User: The target is a DUF6894 domain-containing protein from Sphingomonadales.

Target sequence: MPHFHFHVSNGTGETRDEEGVDLPDLDAAHARALSGIRSILREELGRGVLDFGGMIRITDPQGRLVREVPFDSAVEVRRSGRPR

Starting nanobody sequence: QLQLVESGGGLVQAGGSLRLSCTASGRTDFMGWFRQGPGKEREFVASILVVLSIIYYADSVKGRFTISRDNAKNTLYLQMNSLKSEDTAVYYCAKLPNFRINPSEYLNNPDNVWGKGTRVTVSS

Computed backbone of the complex, before any changes:
Amino acid sequence: MPHFHFHVSNGTGETRDEEGVDLPDLDAAHARALSGIRSILREELGRGVLDFGGMIRITDPQGRLVREVPFDSAVEVRRSGRPR
Amino acid sequence: QLQLVESGGGLVQAGGSLRLSCTASGRTDFMGWFRQGPGKEREFVASILVVLSIIYYADSVKGRFTISRDNAKNTLYLQMNSLKSEDTAVYYCAKLPNFRINPSEYLNNPDNVWGKGTRVTVSS
Repeated sequence: MPHFHFHVSNGTGETRDEEGVDLPDLDAAHARALSGIRSILREELGRGVLDFGGMIRITDPQGRLVREVPFDSAVEVRRSGRPR
Repeated sequence: QLQLVESGGGLVQAGGSLRLSCTASGRTDFMGWFRQGPGKEREFVASILVVLSIIYYADSVKGRFTISRDNAKNTLYLQMNSLKSEDTAVYYCAKLPNFRINPSEYLNNPDNVWGKGTRVTVSS
């Protein structure tokens, strides 16, 4: 299986994933990144904050960037008219 | 309200092993272990971003301690091997409010949720 690293960046800096994980392909890695972003956003939303100012950078074992996954790509925000 | 309950502390001889547990009352994805030795300030031990398994260790415990999570039991573990007298401390489980390059900077964050601690004594 290919090996991927998931580095998280936000307003406080970058957190590097030193160990990484084996996943079947890049689509699986992207899905894992989306799940990670949603978990991060859920924690902050619990304090009344929704901050899309980060991303996960997926790299190979050599540190080559394979995909960037922005936090706002993990959710759909709807702002339809407010109920009266 | 998130509550954290540590267990597994005790008296152990130098060179021995001990496993600490922390059970959370709710879902949390950023967690860590901290400790405070006699007459010392609280210090970082290890942290985990659960969903991505991103793990950090303090240099003083690398290779000896292992942080892990049992998601089915909502329980965080700290396996401590090759214990030394300087590992004597009260160990605290914590929920961390965000994720940073230097997890030890979480020590003074008012949004941390702390357990009550479990005492570990390493005798020579």

Advisor: All structures and binding outcomes here are predictions, with no affinity measurements behind them.

User: Numbering sequentially along each chain, what does the binder mutation p.Leu52Trp do?

Advisor: Predicted binding is reduced. Neither this candidate nor the starting design is placed reliably on the target, so contacts cannot explain why the bulkier ring fares worse. The starting design remains the current lead.

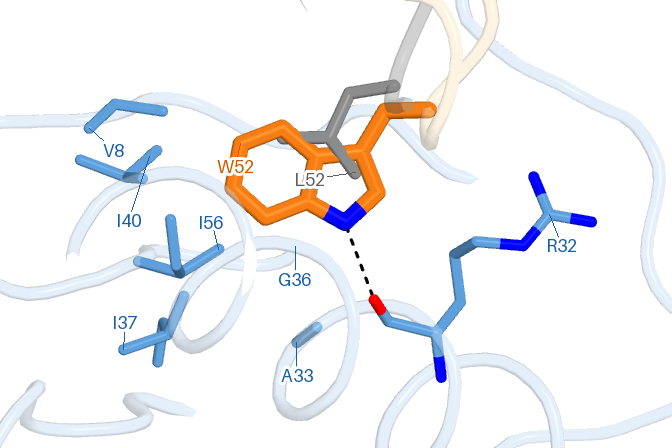
Binder mutation p.Leu52Trp, old side chain gray and new orange, with target residues including Arg32, Gly36 and Ile40 in blue. In every panel, a dashed line is a polar contact in that particular model; only those that persist from model to model count as bonds in the text.

User: What about p.Val51Ile?

Advisor: Predicted binding is essentially unchanged. The binder now has a defined placement, with its Ile51 lying against target Ser35 and Gly36 and making a backbone hydrogen bond to target Arg32. That brings no clear advantage, so Val51 stays.

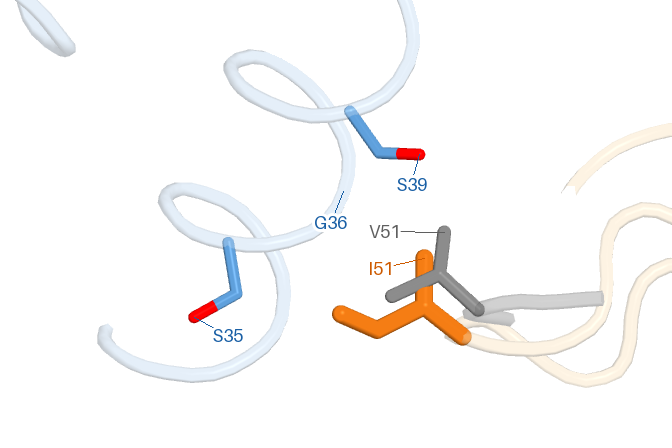
Mutation p.Val51Ile with target Ser35, Gly36 and Ser39.

User: How does p.Ile55Lys fare?

Advisor: This candidate is a better predicted binder. With Ile55 the binder's placement is uncertain, whereas Lys55 rests against Glu19 in a target loop and forms a salt bridge with it. Isoleucine cannot offer that charge pairing, which probably accounts for the gain. This becomes the current lead.

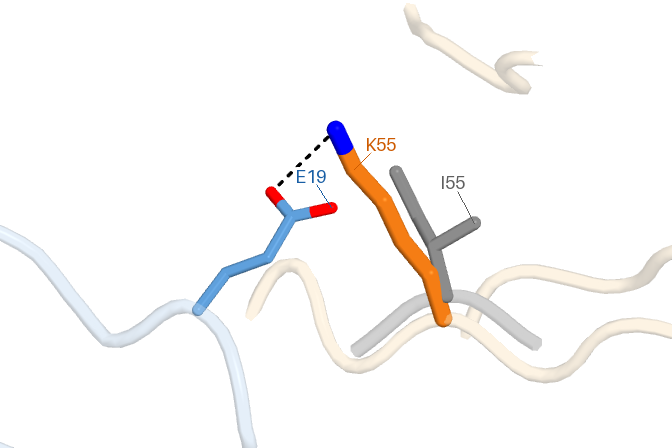
Mutation p.Ile55Lys with target Glu19.

User: On that background, what does p.Arg100Ser do?

Advisor: It leaves predicted binding about the same. Binder Arg100 has no stable partner on the target, and serine only grazes target Thr12 and Thr15. Elsewhere, binder Phe30 gains contact with target Ile40 and Glu43, while binder Tyr56 loses target Thr15. The mutation is not kept.

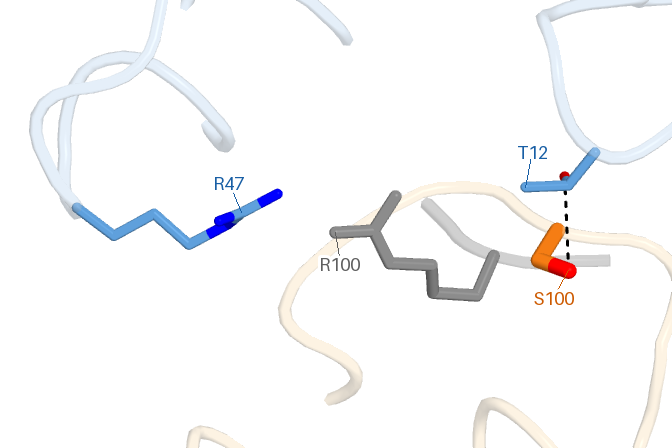
Mutation p.Arg100Ser with target Thr12 and Arg47.

User: And p.Lys55Ser?

Advisor: Predicted binding is reduced. The short, neutral serine gives up both the packing and the salt bridge with target Glu19. Binder Ile54 picks up a contact with target Phe6, but apparently this does not compensate, and Lys55 stays.

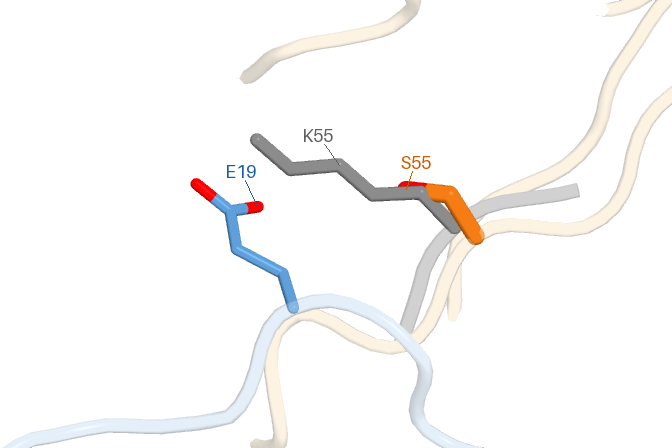
Mutation p.Lys55Ser with target Glu19.

User: What happens with p.Ile54Asp?

Advisor: It gives a poorer predicted binder. In the current lead, Ile54 sits against Asp17 in a target loop; with aspartate, the complex has no dependable arrangement. Bringing two negative charges together is a plausible cause.

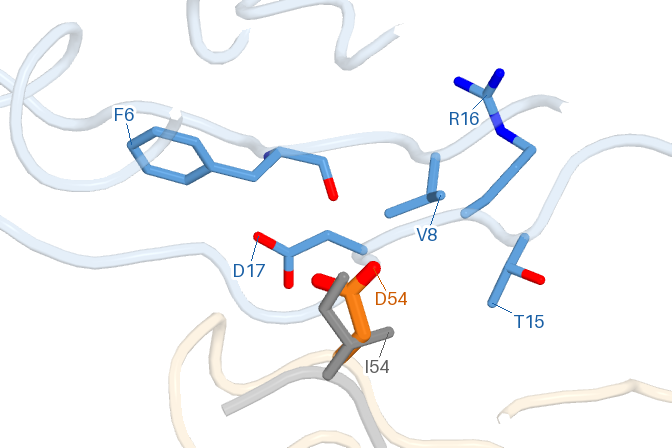
Mutation p.Ile54Asp with target Phe6, Val8, Thr15, Arg16 and Asp17.

User: How does p.Arg100His compare with the current lead?

Advisor: Predicted binding is effectively unchanged. Neither arginine nor histidine holds a lasting contact with the target. As with serine, binder Phe30 gains target Ile40 and Glu43, and binder Tyr56 leaves target Thr15. Position 100 seems tolerant in this background, and Arg100 is retained.

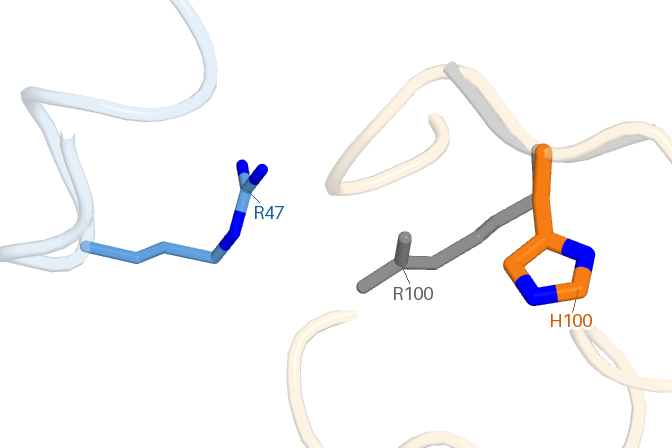
Mutation p.Arg100His with target Arg47.

User: What about p.Ser53Glu?

Advisor: There is no real change in predicted binding. Serine and glutamate both just brush target Asp17 and Arg32, so this binder position may be too loosely engaged for the added charge to matter. Ser53 stays.

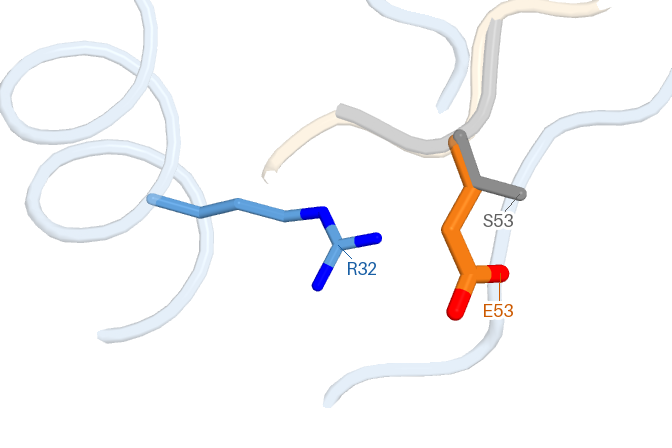
Mutation p.Ser53Glu with target Arg32.

User: What does p.Ile54Thr do?

Advisor: This candidate is a poorer predicted binder. Threonine lies against target Asp17 as isoleucine does, and binder Tyr56 adds a contact with target Arg16, so the contacts do not explain the decline. Losing nonpolar surface is one possibility.

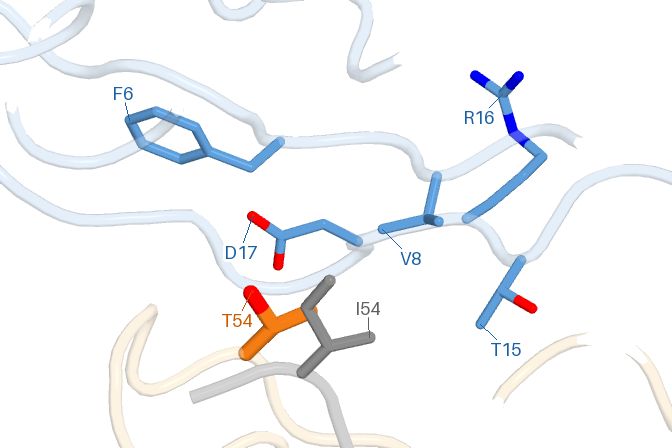
Mutation p.Ile54Thr with target Phe6, Val8, Thr15, Arg16 and Asp17.

User: And p.Ile54Asn?

Advisor: Predicted binding holds about level. Asparagine keeps the contact with target Asp17 and hydrogen bonds to the backbone of target strand residues Phe6 and Thr15, while binder Tyr56 loses its contact with that threonine. The neutral amide's new bonds may offset the lost packing. The current lead keeps Ile54.

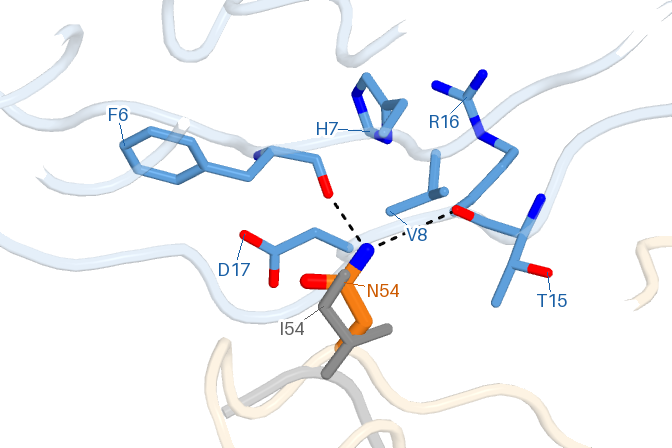
Mutation p.Ile54Asn with target residues including Phe6, Thr15 and Asp17.

User: How does p.Lys55His fare?

Advisor: Predicted binding is reduced. Histidine hydrogen bonds to target Glu19, but lysine's salt bridge and packing are gone. Histidine is shorter and mostly uncharged at neutral pH, which suggests, together with the serine and isoleucine results, that reach and positive charge matter here.

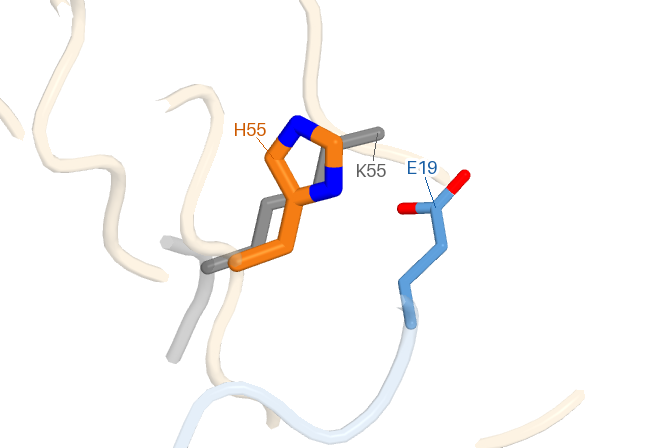
Mutation p.Lys55His with target Glu19.

User: What happens with p.Val51Asp?

Advisor: The result is a poorer predicted binder. Binder Val51 lies along a target helix at Ser35, Gly36 and Ser39, whereas the aspartate candidate cannot be placed with confidence. Burying a charge there is probably costly, which fits the earlier tolerance of nonpolar isoleucine.

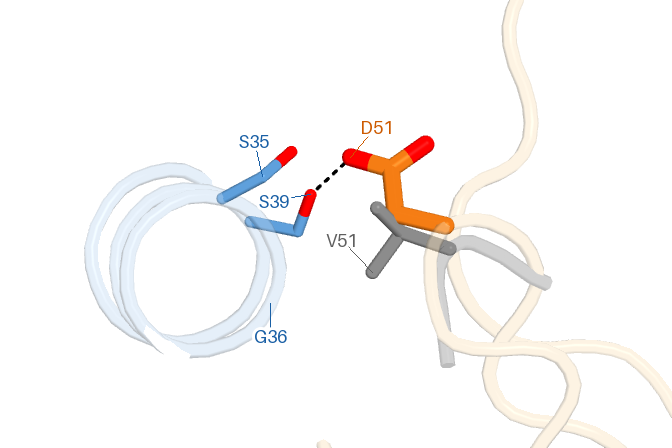
Mutation p.Val51Asp with target Ser35, Gly36 and Ser39.

User: What about p.Phe99Ile?

Advisor: Predicted binding is improved. Binder Phe99 contacts target strand residues Val8 and Thr15, and isoleucine keeps only Thr15, so the contacts alone do not explain the gain. A smaller, branched side chain may fit more comfortably against the strand. This candidate, carrying p.Ile55Lys/p.Phe99Ile, becomes the current lead.

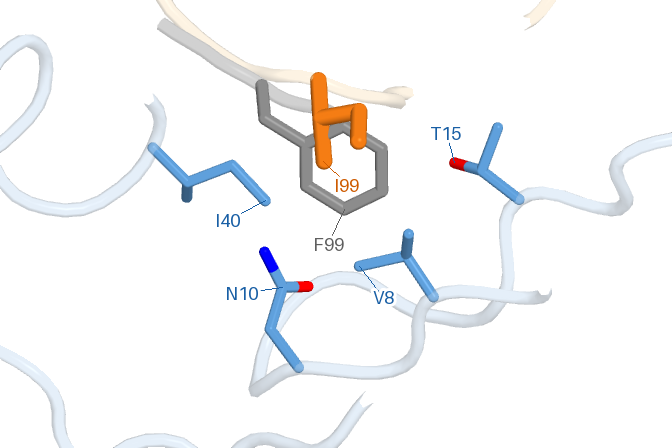
Mutation p.Phe99Ile with target Val8, Asn10, Thr15 and Ile40.

User: On that background, what does p.Ile54Glu do?

Advisor: Predicted binding is sharply reduced. Binder Ile54 rests on target Asp17, and with glutamate no reliable binding arrangement emerges. This echoes the aspartate result and points to repulsion from the target's acidic loop, especially since neutral asparagine is tolerated. Ile54 stays.

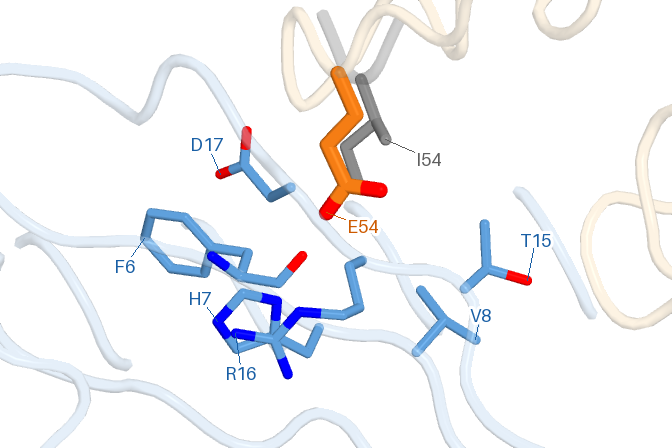
Mutation p.Ile54Glu with target residues including Phe6, Thr15 and Asp17.

User: And p.Phe30Val?

Advisor: It makes a poorer predicted binder. Binder Phe30 has no persistent target contact in the current lead, and valine only skims target Glu43, so the contacts offer little explanation. The aromatic ring might support the binder's own loop structure, and it is retained.

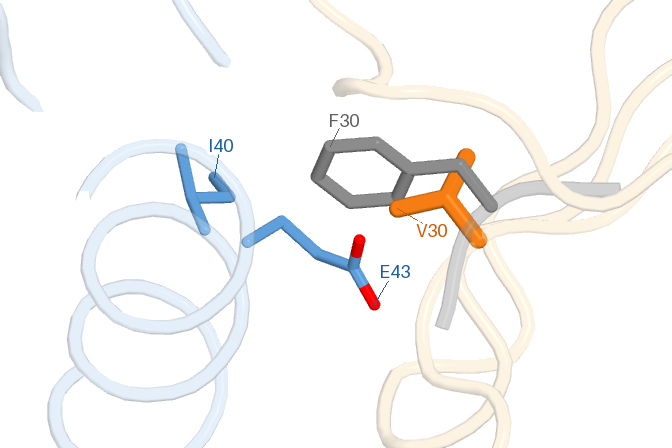
Mutation p.Phe30Val with target Ile40 and Glu43.

User: How does p.Leu49Phe fare?

Advisor: Predicted binding is greatly improved. Binder Leu49 hardly reaches target Ile40, whereas phenylalanine covers Gly36, Ser39 and Ile40 on the target helix. Glycine has no side chain, so it plausibly leaves a hollow that the broad ring fills.

Other contacts shift too. Binder Ile99 gains a backbone hydrogen bond to target Thr15, binder Arg100 settles against target Asn10 and Ile40, and binder Asp29 is no longer close to the like-charged target Glu43. Binder Val51 loses contact with target Ser39, and binder Leu52 loses its backbone hydrogen bond to target Arg32. Part of the gain may therefore come from a reseating of the interface. This candidate becomes the current lead.

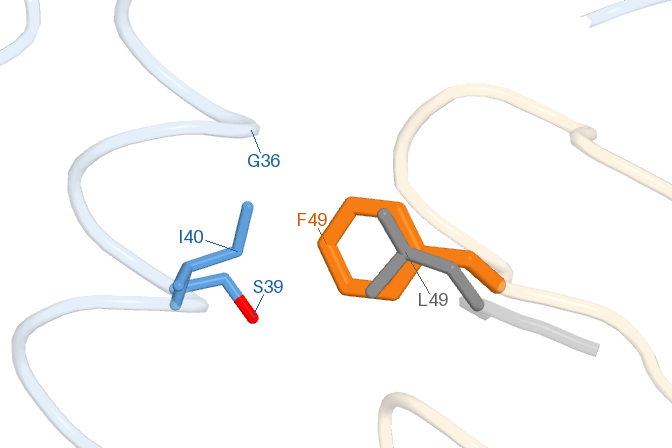
Mutation p.Leu49Phe with target Gly36, Ser39 and Ile40.

User: Which design ranks best overall?

Advisor: The one carrying p.Leu49Phe/p.Ile55Lys/p.Phe99Ile. It is a far better predicted binder than the starting design, and its interface is modelled with confidence.

Its sequence: QLQLVESGGGLVQAGGSLRLSCTASGRTDFMGWFRQGPGKEREFVASIFVVLSIKYYADSVKGRFTISRDNAKNTLYLQMNSLKSEDTAVYYCAKLPNIRINPSEYLNNPDNVWGKGTRVTVSS

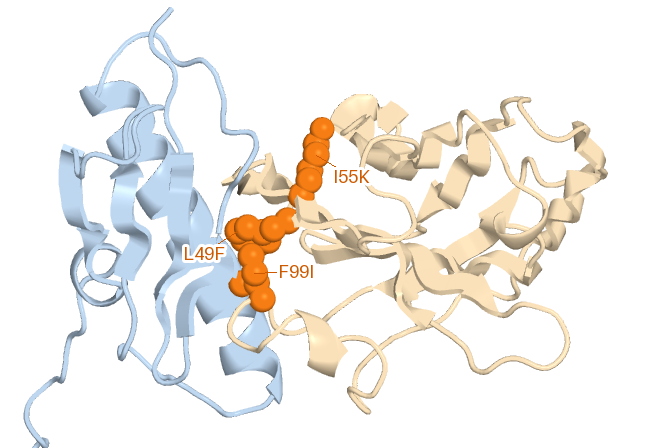
The whole final complex, target pale blue and binder pale orange, with side chains that differ from the start as orange spheres.

User: What does this target want from a binder?

Advisor: The predictions favor nonpolar packing on the target helix around Gly36. An aromatic ring at binder position 49 covers target Gly36, Ser39 and Ile40, and valine or isoleucine at 51 lies against target Ser35 and Gly36. Binder Leu52 meets target Phe6, Arg32 and Gly36. At binder position 99, isoleucine is preferred to phenylalanine and contacts target Thr15 and Ile40.

They also favor complementary charges, most clearly a long, positive side chain at binder position 55 facing target Glu19. The final model has further salt bridges from binder Asp29, Lys62, Lys95 and Asp111 to target Arg42, Glu18, Glu43 and Arg47, respectively, though no candidate tests them. Binder Arg100 pairs with target Glu44 and Asp51 there, so its earlier tolerance of substitution may no longer hold.

The predictions disfavor aspartate at binder position 51, tryptophan at 52, valine at 30, and serine or histidine at 55. At binder position 54, beside target Asp17, they favor isoleucine or asparagine over threonine or either acidic side chain.